# Mutating a nanobody against an Achromobacter carrier domain

The binder covers a largely hydrophobic patch of helices and neighbouring loops on its target, a carrier domain-containing protein from an unclassified Achromobacter. It is a 114-residue nanobody, numbered sequentially along the chain, as is the target. All structures and binding changes here are computed predictions, not laboratory observations.

Target: MNNQNPAVAALTQKIKRFVAERNPELGDVHIDDTVDLIESRIVDSLMFVEFLLFLEDHFGCEILLDSGDVGAFRTVRGIYDNFNQKAGVVNV

Starting nanobody: QVQLVESGGGLVQVGGSLRLSCVVSGSSFSIGIVGWYRQAPGKRREMVADIGPFGDTNYAGSVKGRFTISRDNAKKTSYLQMNNVKPEDTGVYYCRLYLLRDYWGQGTQVTVSS

This is the structural model for those sequences.
């Protein structure tokens, strides 16, 4: 049972699997919703394009980065918050 | 349709400087890896430099310290600043964009004269 937002926890687990498949040299890394995935080299530049496609599939929406900041994808929390905003307003 | 257009090539004297530009259209430029490759007559195309979406750069040993790659995501443009050029830098310079597959420009000629 997660002691945080279940949707964020589910995304974190999917990201762990995604990274483990593509960067097994890292081993079992700790990823909480504040870890900087880019600075820590958990997600590298070659992996990043595939990572964005994975996120689009998870959230069911298109990522528009032509004018955007790729830095929004540094943490699980930042990713979730950005997609939550773009997928529309949900008052819950 | 992804298109890459190189410019800025030409004749440059040994020890001189030249800046190449690559403008990209029809793609999500900011998430790709942008690179410069070159090909001299009778030789294979070789990597010169590339730059990732987070600004991480790689250079061929022969150009390290002399060439600088950069990118401007707002303009969808990559630059290759060529300083202290040598005769062996002569060739056709190609822009490359990696977005799950490779996209190439048509190339721009750089000729280093003594």
């Amino acid at each position: 049972m997660n002691n945080q937002n279940p949707a964020v926890a589910a995304l974190t687990q999917k990201i762990k699997r995604f990274v483990a498949e593509r960067n097994p040299e890292l081993g079992d890394v700790h990823i909480d919703d504040t870890v900087d995935l880019i600075e820590s080299r958990i997600v590298d530049s070659l992996m990043f394009v595939e990572f964005l496609l994975f996120l689009e599939d998870h959230f069911g929406c298109e990522i528009l980065l032509d004018s955007g900041d790729v830095g929004a994808f540094r943490t699980v929390r930042g990713i979730y918050d950005n997609f939550n905003q773009k997928a529309g307003v949900v008052n819950v | 349709q992804v298109q890459l257009v190189e410019s800025g090539g030409g004749l440059v004297q040994v020890g001189g400087s030249l800046r190449l530009s690559c403008v990209v259209s029809g793609s999500s430029f900011s998430i790709g890896i942008v690179g410069w490759y070159r090909q001299a007559p009778g030789k294979r195309r070789e990597m010169v430099a590339d730059i990732g979406p987070f600004g991480d750069t790689n250079y061929a040993g022969s150009v390290k310290g002399r060439f600088t790659i950069s990118r401007d995501n707002a303009k969808k443009t990559s630059y290759l600043q060529m300083n202290n050029v040598k005769p062996e830098d002569t060739g056709v310079y190609y822009c490359r964009l990696y977005l799950l597959r490779d996209y190439w420009g048509q190339g721009t000629q750089v000729t280093v004269s003594s």

Each candidate is made from the running best, initially the starting nanobody, and compared with it. Mutations are always in the binder.

## Ser27Asn

Problem: Ser27 in CDR1 has no steady contact with the target. Which direction does predicted binding move with Ser27Asn?

Solution: Upward, and the mutation joins the running best. Asn27 makes no steady contact either, so the contacts leave the gain unexplained.

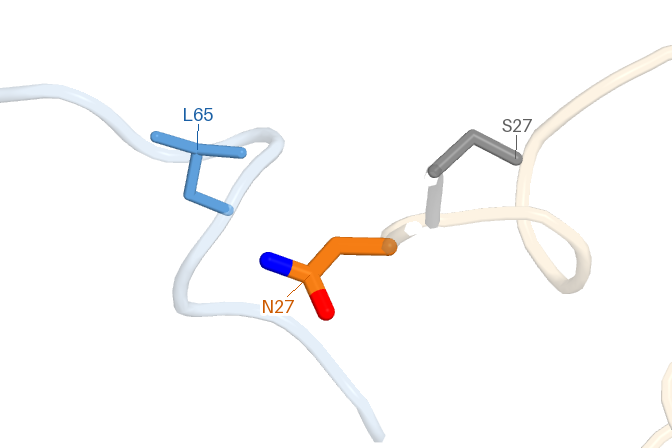
Ser27Asn near target Leu65, with the old side chain gray, the new one orange and target residues blue. Each close-up shows one of several predicted models, with close polar atoms joined by dashes; only those that persist from model to model count as bonds in the text.

## Phe54Met

Problem: Phe54 in CDR2 rests against target Ile38, Phe48 and Val70. Does Phe54Met leave the binder better or worse than the running best?

Solution: Far worse, by prediction, with no reliable pose. Methionine is also hydrophobic, but a flexible chain probably fills this hollow less well than a broad, rigid ring.

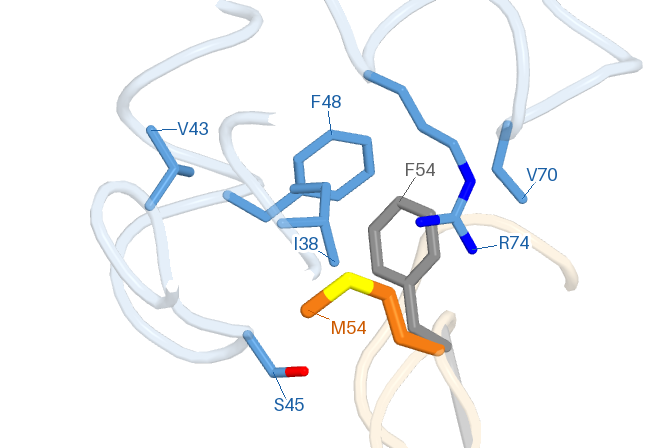
Phe54Met with target Ile38, Phe48 and Val70.

## Pro53Ile

Problem: Pro53 in CDR2 lies against target Ser45 and Phe48. Should Pro53Ile go into the affinity-maturation round?

Solution: No; it is predicted to undermine binding severely, and the pose becomes uncertain. Isoleucine may be too bulky for the space that proline occupies.

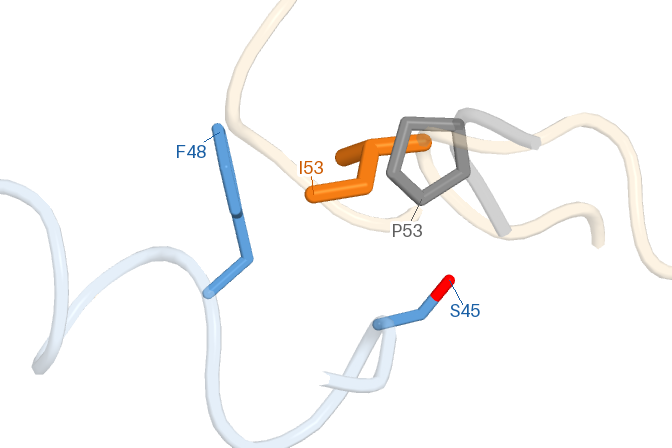
Pro53Ile with target Ser45 and Phe48.

## Pro53Val

Problem: Valine is a smaller replacement for the proline touching target Ser45 and Phe48. How would you describe the impact of Pro53Val on binding?

Solution: Negligible, the prediction suggests, so Pro53 stays. The pose shifts, however, and Val53 meets target Phe48 and Leu65. Binder Asn27 reaches target Glu62, while binder Ser28 and Ser30 hydrogen-bond to target Glu56 and the Ile63 backbone, respectively. Binder Ile31 loses target Phe48, and binder Ile33 loses target Ser45 and Leu46. The gains and losses seem to cancel.

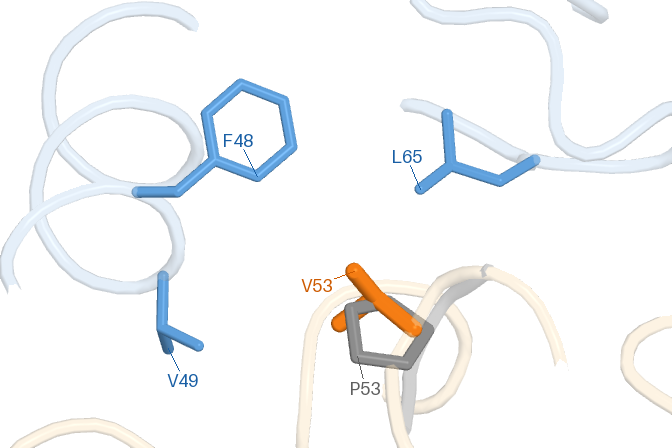
Pro53Val with target Phe48, Val49 and Leu65.

## Gly52Arg

Problem: Gly52 in CDR2 only grazes target Ser45. Should I prioritize Gly52Arg when choosing which binders to make?

Solution: No; predicted binding falls steeply, and no convincing complex emerges. Glycine's lack of a side chain probably lets the loop approach a surface that arginine would crowd.

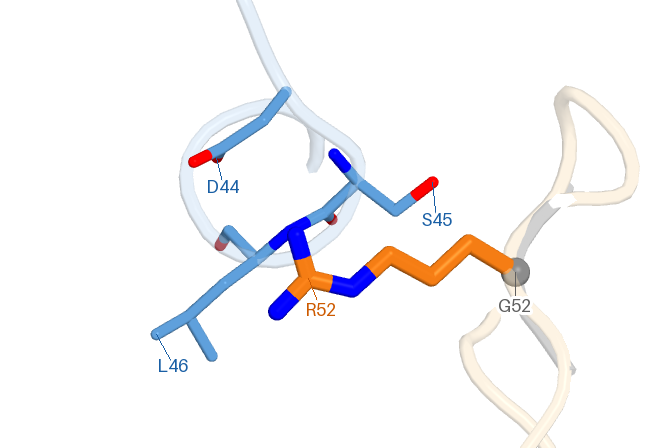
Gly52Arg with target Asp44, Ser45 and Leu46.

## Ile31Val and Leu100Phe

Problem: Ile31 in CDR1 contacts target Phe48 and Leu52, and Leu100 in CDR3 contacts target Val49 and Leu53. Which way does binding move with Ile31Val and Leu100Phe together?

Solution: Downward in the model, with no dependable pose. One hydrophobic side chain shrinks while another grows, and this pair cannot show which is responsible.

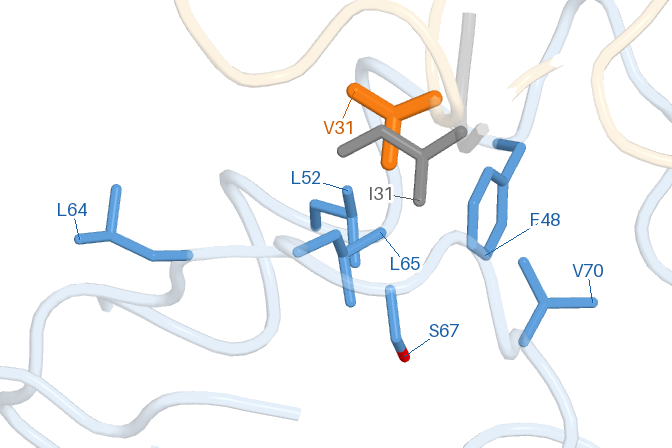
Ile31Val with target Phe48, Leu52 and Leu65.

## Asp56Ser

Problem: Asp56 in CDR2 forms a hydrogen bond with target Ser45. Tell me whether Asp56Ser binds better or worse than the running best.

Solution: Worse, as computed, and its placement is uncertain. Serine can hydrogen-bond, but it is shorter and neutral, and probably a weaker partner for the target's hydroxyl than a carboxylate.

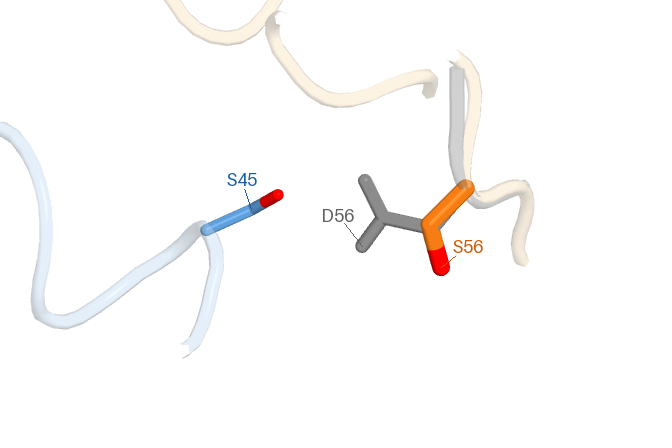
Asp56Ser with target Ser45.

## Ser28Gly and Gly52Gln

Problem: Ser28 in CDR1 brushes target Leu65, and Gly52 lightly touches target Ser45. Do Ser28Gly and Gly52Gln belong in the maturation round?

Solution: No; together they are expected to weaken binding greatly, and the model finds no trustworthy pose. Crowding at position 52 would fit the arginine result, although a more flexible CDR1 could also contribute.

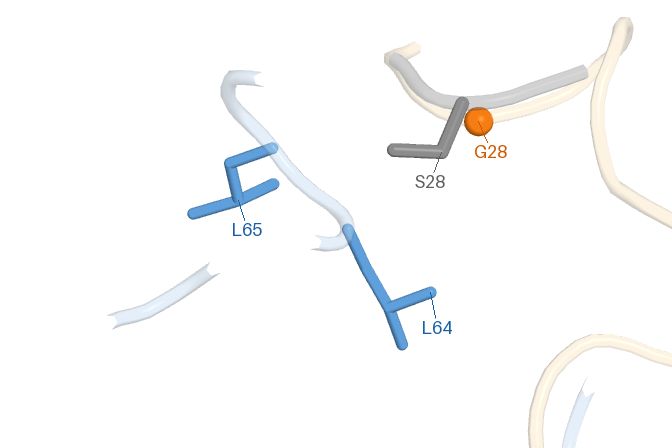
Ser28Gly with target Leu64 and Leu65.

## Leu100Phe

Problem: Leu100 sits against Val49 and Leu53 on a target helix. What is the impact of Leu100Phe alone?

Solution: Negative, according to the prediction, and the pose is unresolved. The ring may be too wide for this spot. This mutation could account for the earlier loss alongside Ile31Val, leaving valine's own effect unknown.

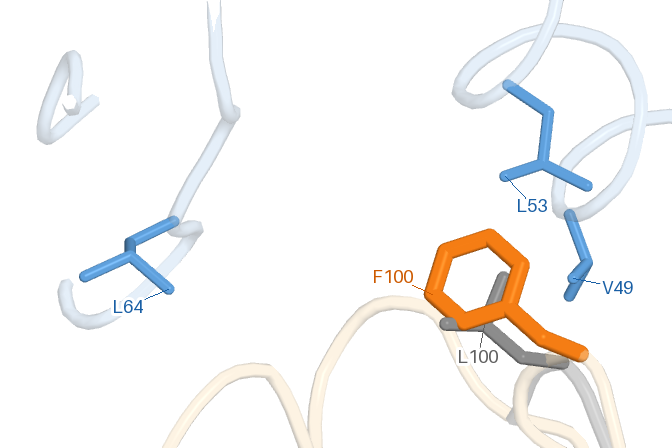
Leu100Phe with target Val49, Leu53 and Leu64.

## Pro53Trp

Problem: Pro53Trp puts the largest side chain where proline meets target Ser45 and Phe48. Should I prioritize it?

Solution: No; modelled binding drops sharply, with no credible pose. Of the three replacements, only the smallest is tolerated, and then with a shifted pose, which suggests that space is tight.

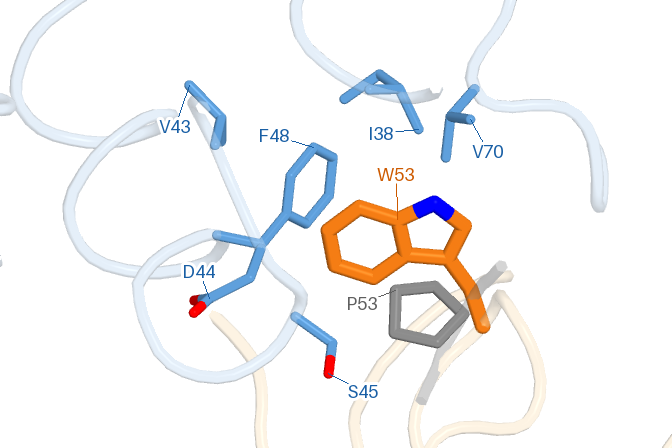
Pro53Trp with target Asp44, Ser45 and Phe48.

## Ile31Leu

Problem: Ile31 nestles against target Phe48 and Leu52. Which direction does binding take with Ile31Leu?

Solution: Downward, the model predicts, and it cannot place the binder with confidence. Leucine has the same size but branches farther from the backbone, so shape probably matters here as well as hydrophobicity.

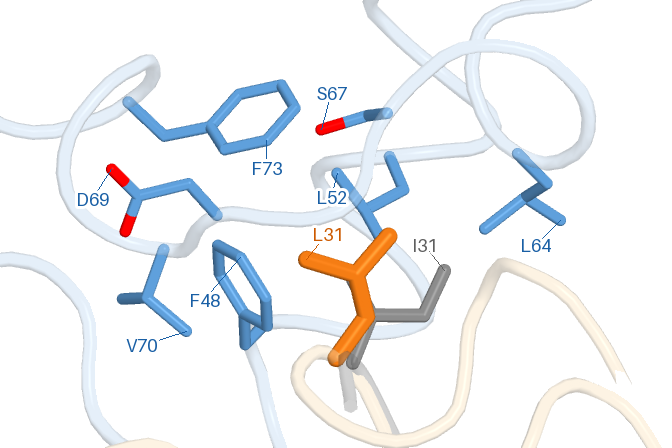
Ile31Leu with target Phe48, Leu52 and Val70.

## Tyr98Phe

Problem: Tyr98 in CDR3 makes only glancing contact with target Leu46 and Val49. Is Tyr98Phe better or worse than the running best?

Solution: Better in predicted binding, so it is carried forward with Asn27. Phe98 has no steady contact in this candidate, but binder Phe54 gains target Val43 and framework Asn73 gains target Gly68. Removing a hydroxyl beside hydrophobic residues may let the binder settle more snugly, though the link is indirect.

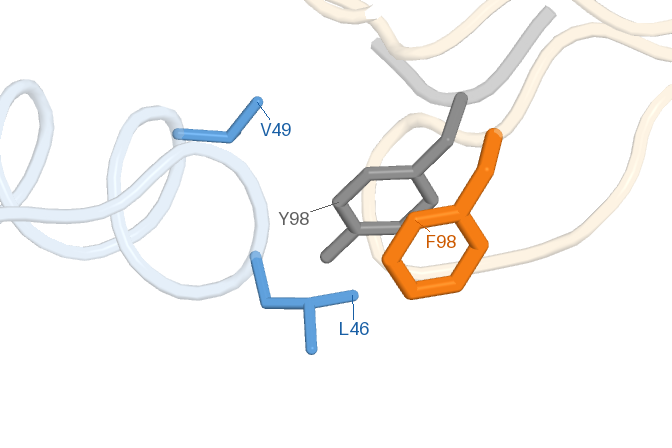
Tyr98Phe with target Leu46 and Val49.

## Ile31Pro

Problem: Ile31 now touches target Phe48, Val49, Leu52 and Leu65. Should Ile31Pro go into affinity maturation?

Solution: No; it is computed to damage binding badly, leaving no reliable pose. Proline probably gives up isoleucine's fit, and its constrained backbone may also distort CDR1.

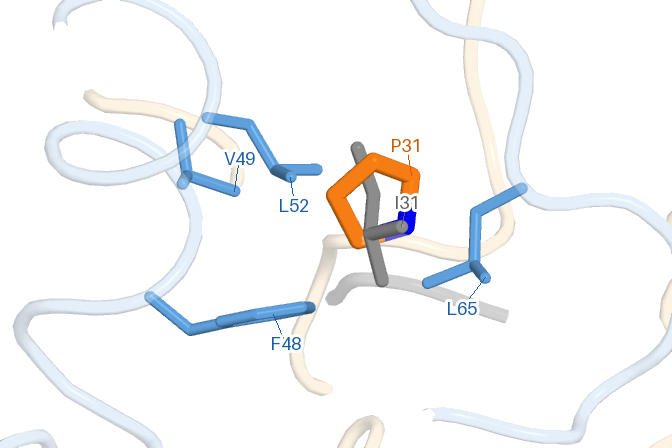
Ile31Pro with target Phe48, Val49, Leu52 and Leu65.

## Ser30Phe and Arg101Glu

Problem: Ser30 in CDR1 hydrogen-bonds to the backbone of target Leu65, while Arg101 in CDR3 has no steady contact. How would you describe the impact of Ser30Phe with Arg101Glu?

Solution: Strongly positive in the prediction, and both mutations enter the running best. Phe30 spreads across target Leu65, Asp66, Ser67 and Gly68, while binder Asn27 now hydrogen-bonds to the Leu65 backbone. Binder Leu99 gains target Val49, and binder Leu100 loses target Glu50. Glu101 has no steady partner. The ring's coverage is a plausible cause, but the charge reversal may contribute, and this candidate cannot separate them.

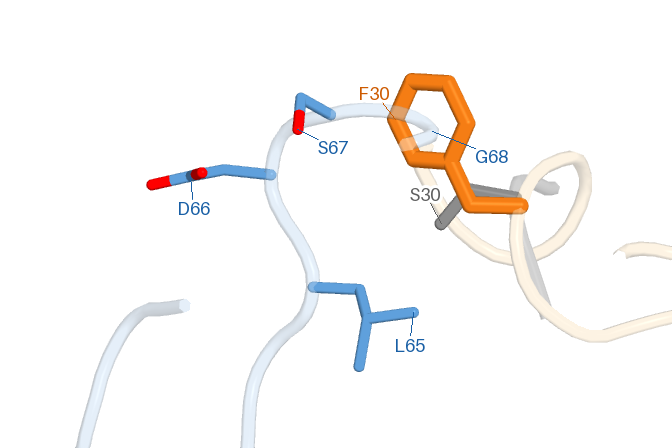
Ser30Phe with target Leu65, Asp66, Ser67 and Gly68.

## Asp56Asn

Problem: Asp56 still hydrogen-bonds to target Ser45. Is Asp56Asn a priority to make?

Solution: No; expected binding falls a long way, and the pose is in doubt. Asparagine keeps roughly the shape of aspartate but drops its charge. Together with the serine result, this suggests that the carboxylate itself matters.

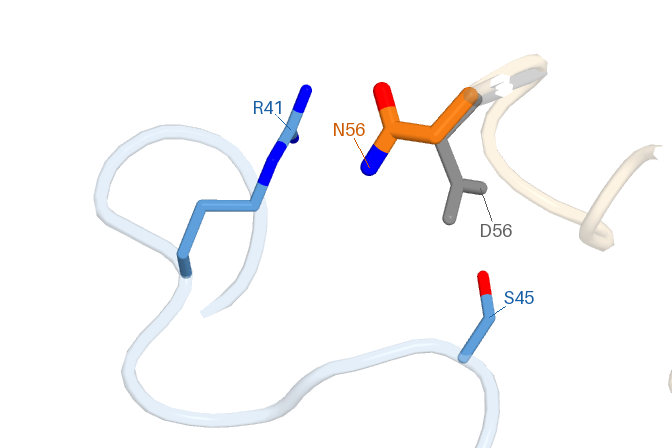
Asp56Asn with target Arg41 and Ser45.

## Ile33Thr

Problem: Ile33 in CDR1 leans on target Ser45 and Leu46. Where does binding go with Ile33Thr?

Solution: Downward, by prediction. Thr33 only skims target Ser45, and binder Leu99 loses target Val49. The smaller, more polar side chain probably leaves Leu46 poorly covered.

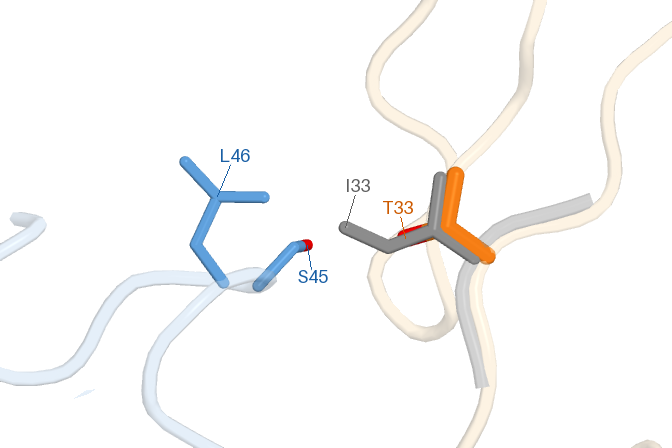
Ile33Thr with target Ser45 and Leu46.

## Ile33Tyr and Leu100Ile

Problem: Ile33 contacts target Ser45 and Leu46, and Leu100 contacts target Val49. Do Ile33Tyr and Leu100Ile leave the binder better or worse than the running best?

Solution: Far worse, as modelled, although both new residues keep those partners. The binder gains hydrogen bonds from its Phe54 backbone to target Ser45 and from its Asn73 to the target Gly68 backbone. Binder Ile31 loses target Leu52, and binder Leu99 trades target Val49 for Leu46. The new bonds apparently do not make up for disturbed hydrophobic packing.

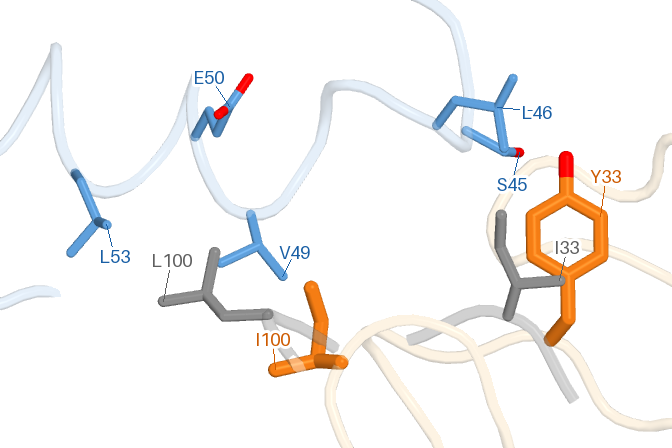
Ile33Tyr and Leu100Ile with target Ser45, Leu46 and Val49.

## Leu100Ile

Problem: Leu100 rests on target Val49. Should Leu100Ile by itself go into the maturation round?

Solution: It is optional; predicted binding is about unchanged, and the running best keeps leucine. Ile100 also contacts Val49, so either aliphatic shape seems to serve. This points to Tyr33, perhaps through its bulk, as the likely cause of the previous loss.

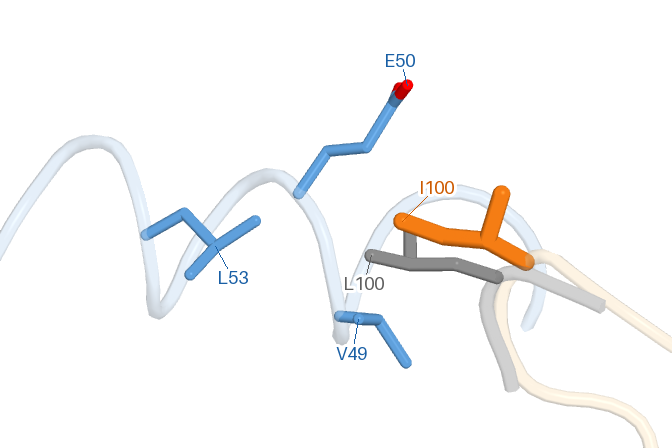
Leu100Ile with target Val49, Glu50 and Leu53.

## Phe30Thr

Problem: Phe30 covers the target stretch from Leu65 to Gly68. What impact does Phe30Thr have on binding?

Solution: A negative one is predicted, so Phe30 stays. Thr30 touches target Gly68 and hydrogen-bonds to the Leu65 backbone, while binder Asn27 loses its bond there. Binder Leu100 regains target Glu50. Because Glu101 is present in both designs, the comparison supports a contribution from the ring itself, probably through its broader coverage.

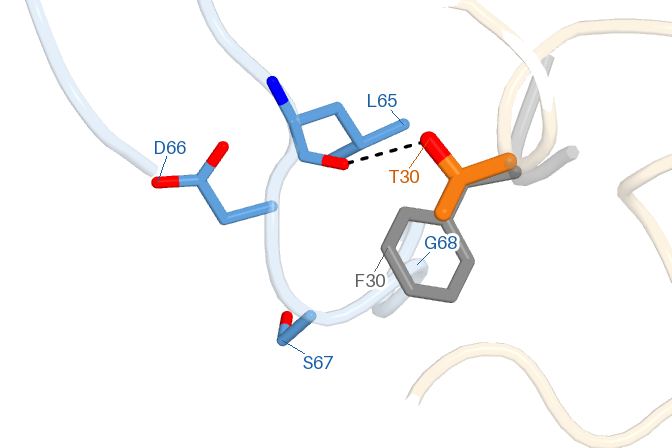
Phe30Thr with target Leu65, Asp66, Ser67 and Gly68.

## What this target wants from a binder

The best design overall carries Ser27Asn, Ser30Phe, Tyr98Phe and Arg101Glu. It is predicted to bind far better than the starting nanobody, with a confidently modelled interface.

Final nanobody: QVQLVESGGGLVQVGGSLRLSCVVSGNSFFIGIVGWYRQAPGKRREMVADIGPFGDTNYAGSVKGRFTISRDNAKKTSYLQMNNVKPEDTGVYYCRLFLLEDYWGQGTQVTVSS

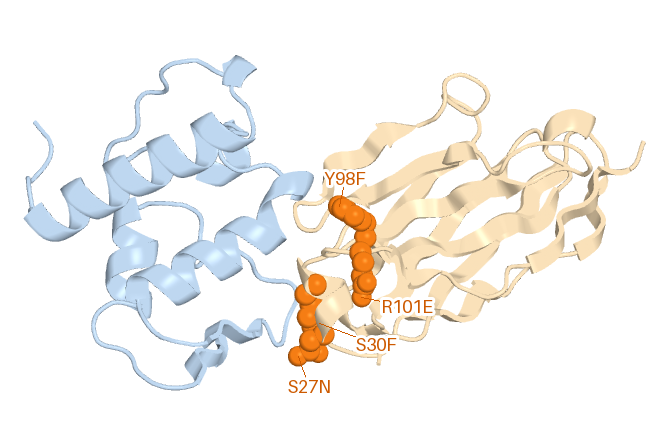
The final complex, with the target pale blue, the binder pale orange and side chains that differ from the start as orange spheres.

The predictions favor closely fitted hydrophobic side chains over the target's helical face. Binder Ile31 covers target Val49 and Leu52, and binder Ile33 covers target Ser45 and Leu46. In CDR3, Phe98 meets target Leu46 in the final model, while Leu99 and Leu100 meet target Val49. Isoleucine also serves at position 100.

They also favor an aromatic ring at each of two sites: binder Phe54 against target Ile38, Val43 to Ser45, Phe48 and Val70, and binder Phe30 along target Leu65 to Gly68. Binder Asp56 supplies a charged hydrogen-bond partner for target Ser45, and binder Asn27 bonds to the target Leu65 backbone. Glu101 is retained, but its own value is untested.

The changes to avoid, on these predictions, are added bulk at binder Gly52 or Pro53, loss of the charge at 56, and loss of the ring at 30 or 54. Leucine or proline at 31, threonine at 33 and phenylalanine at 100 are also disfavored, as is, probably, tyrosine at 33.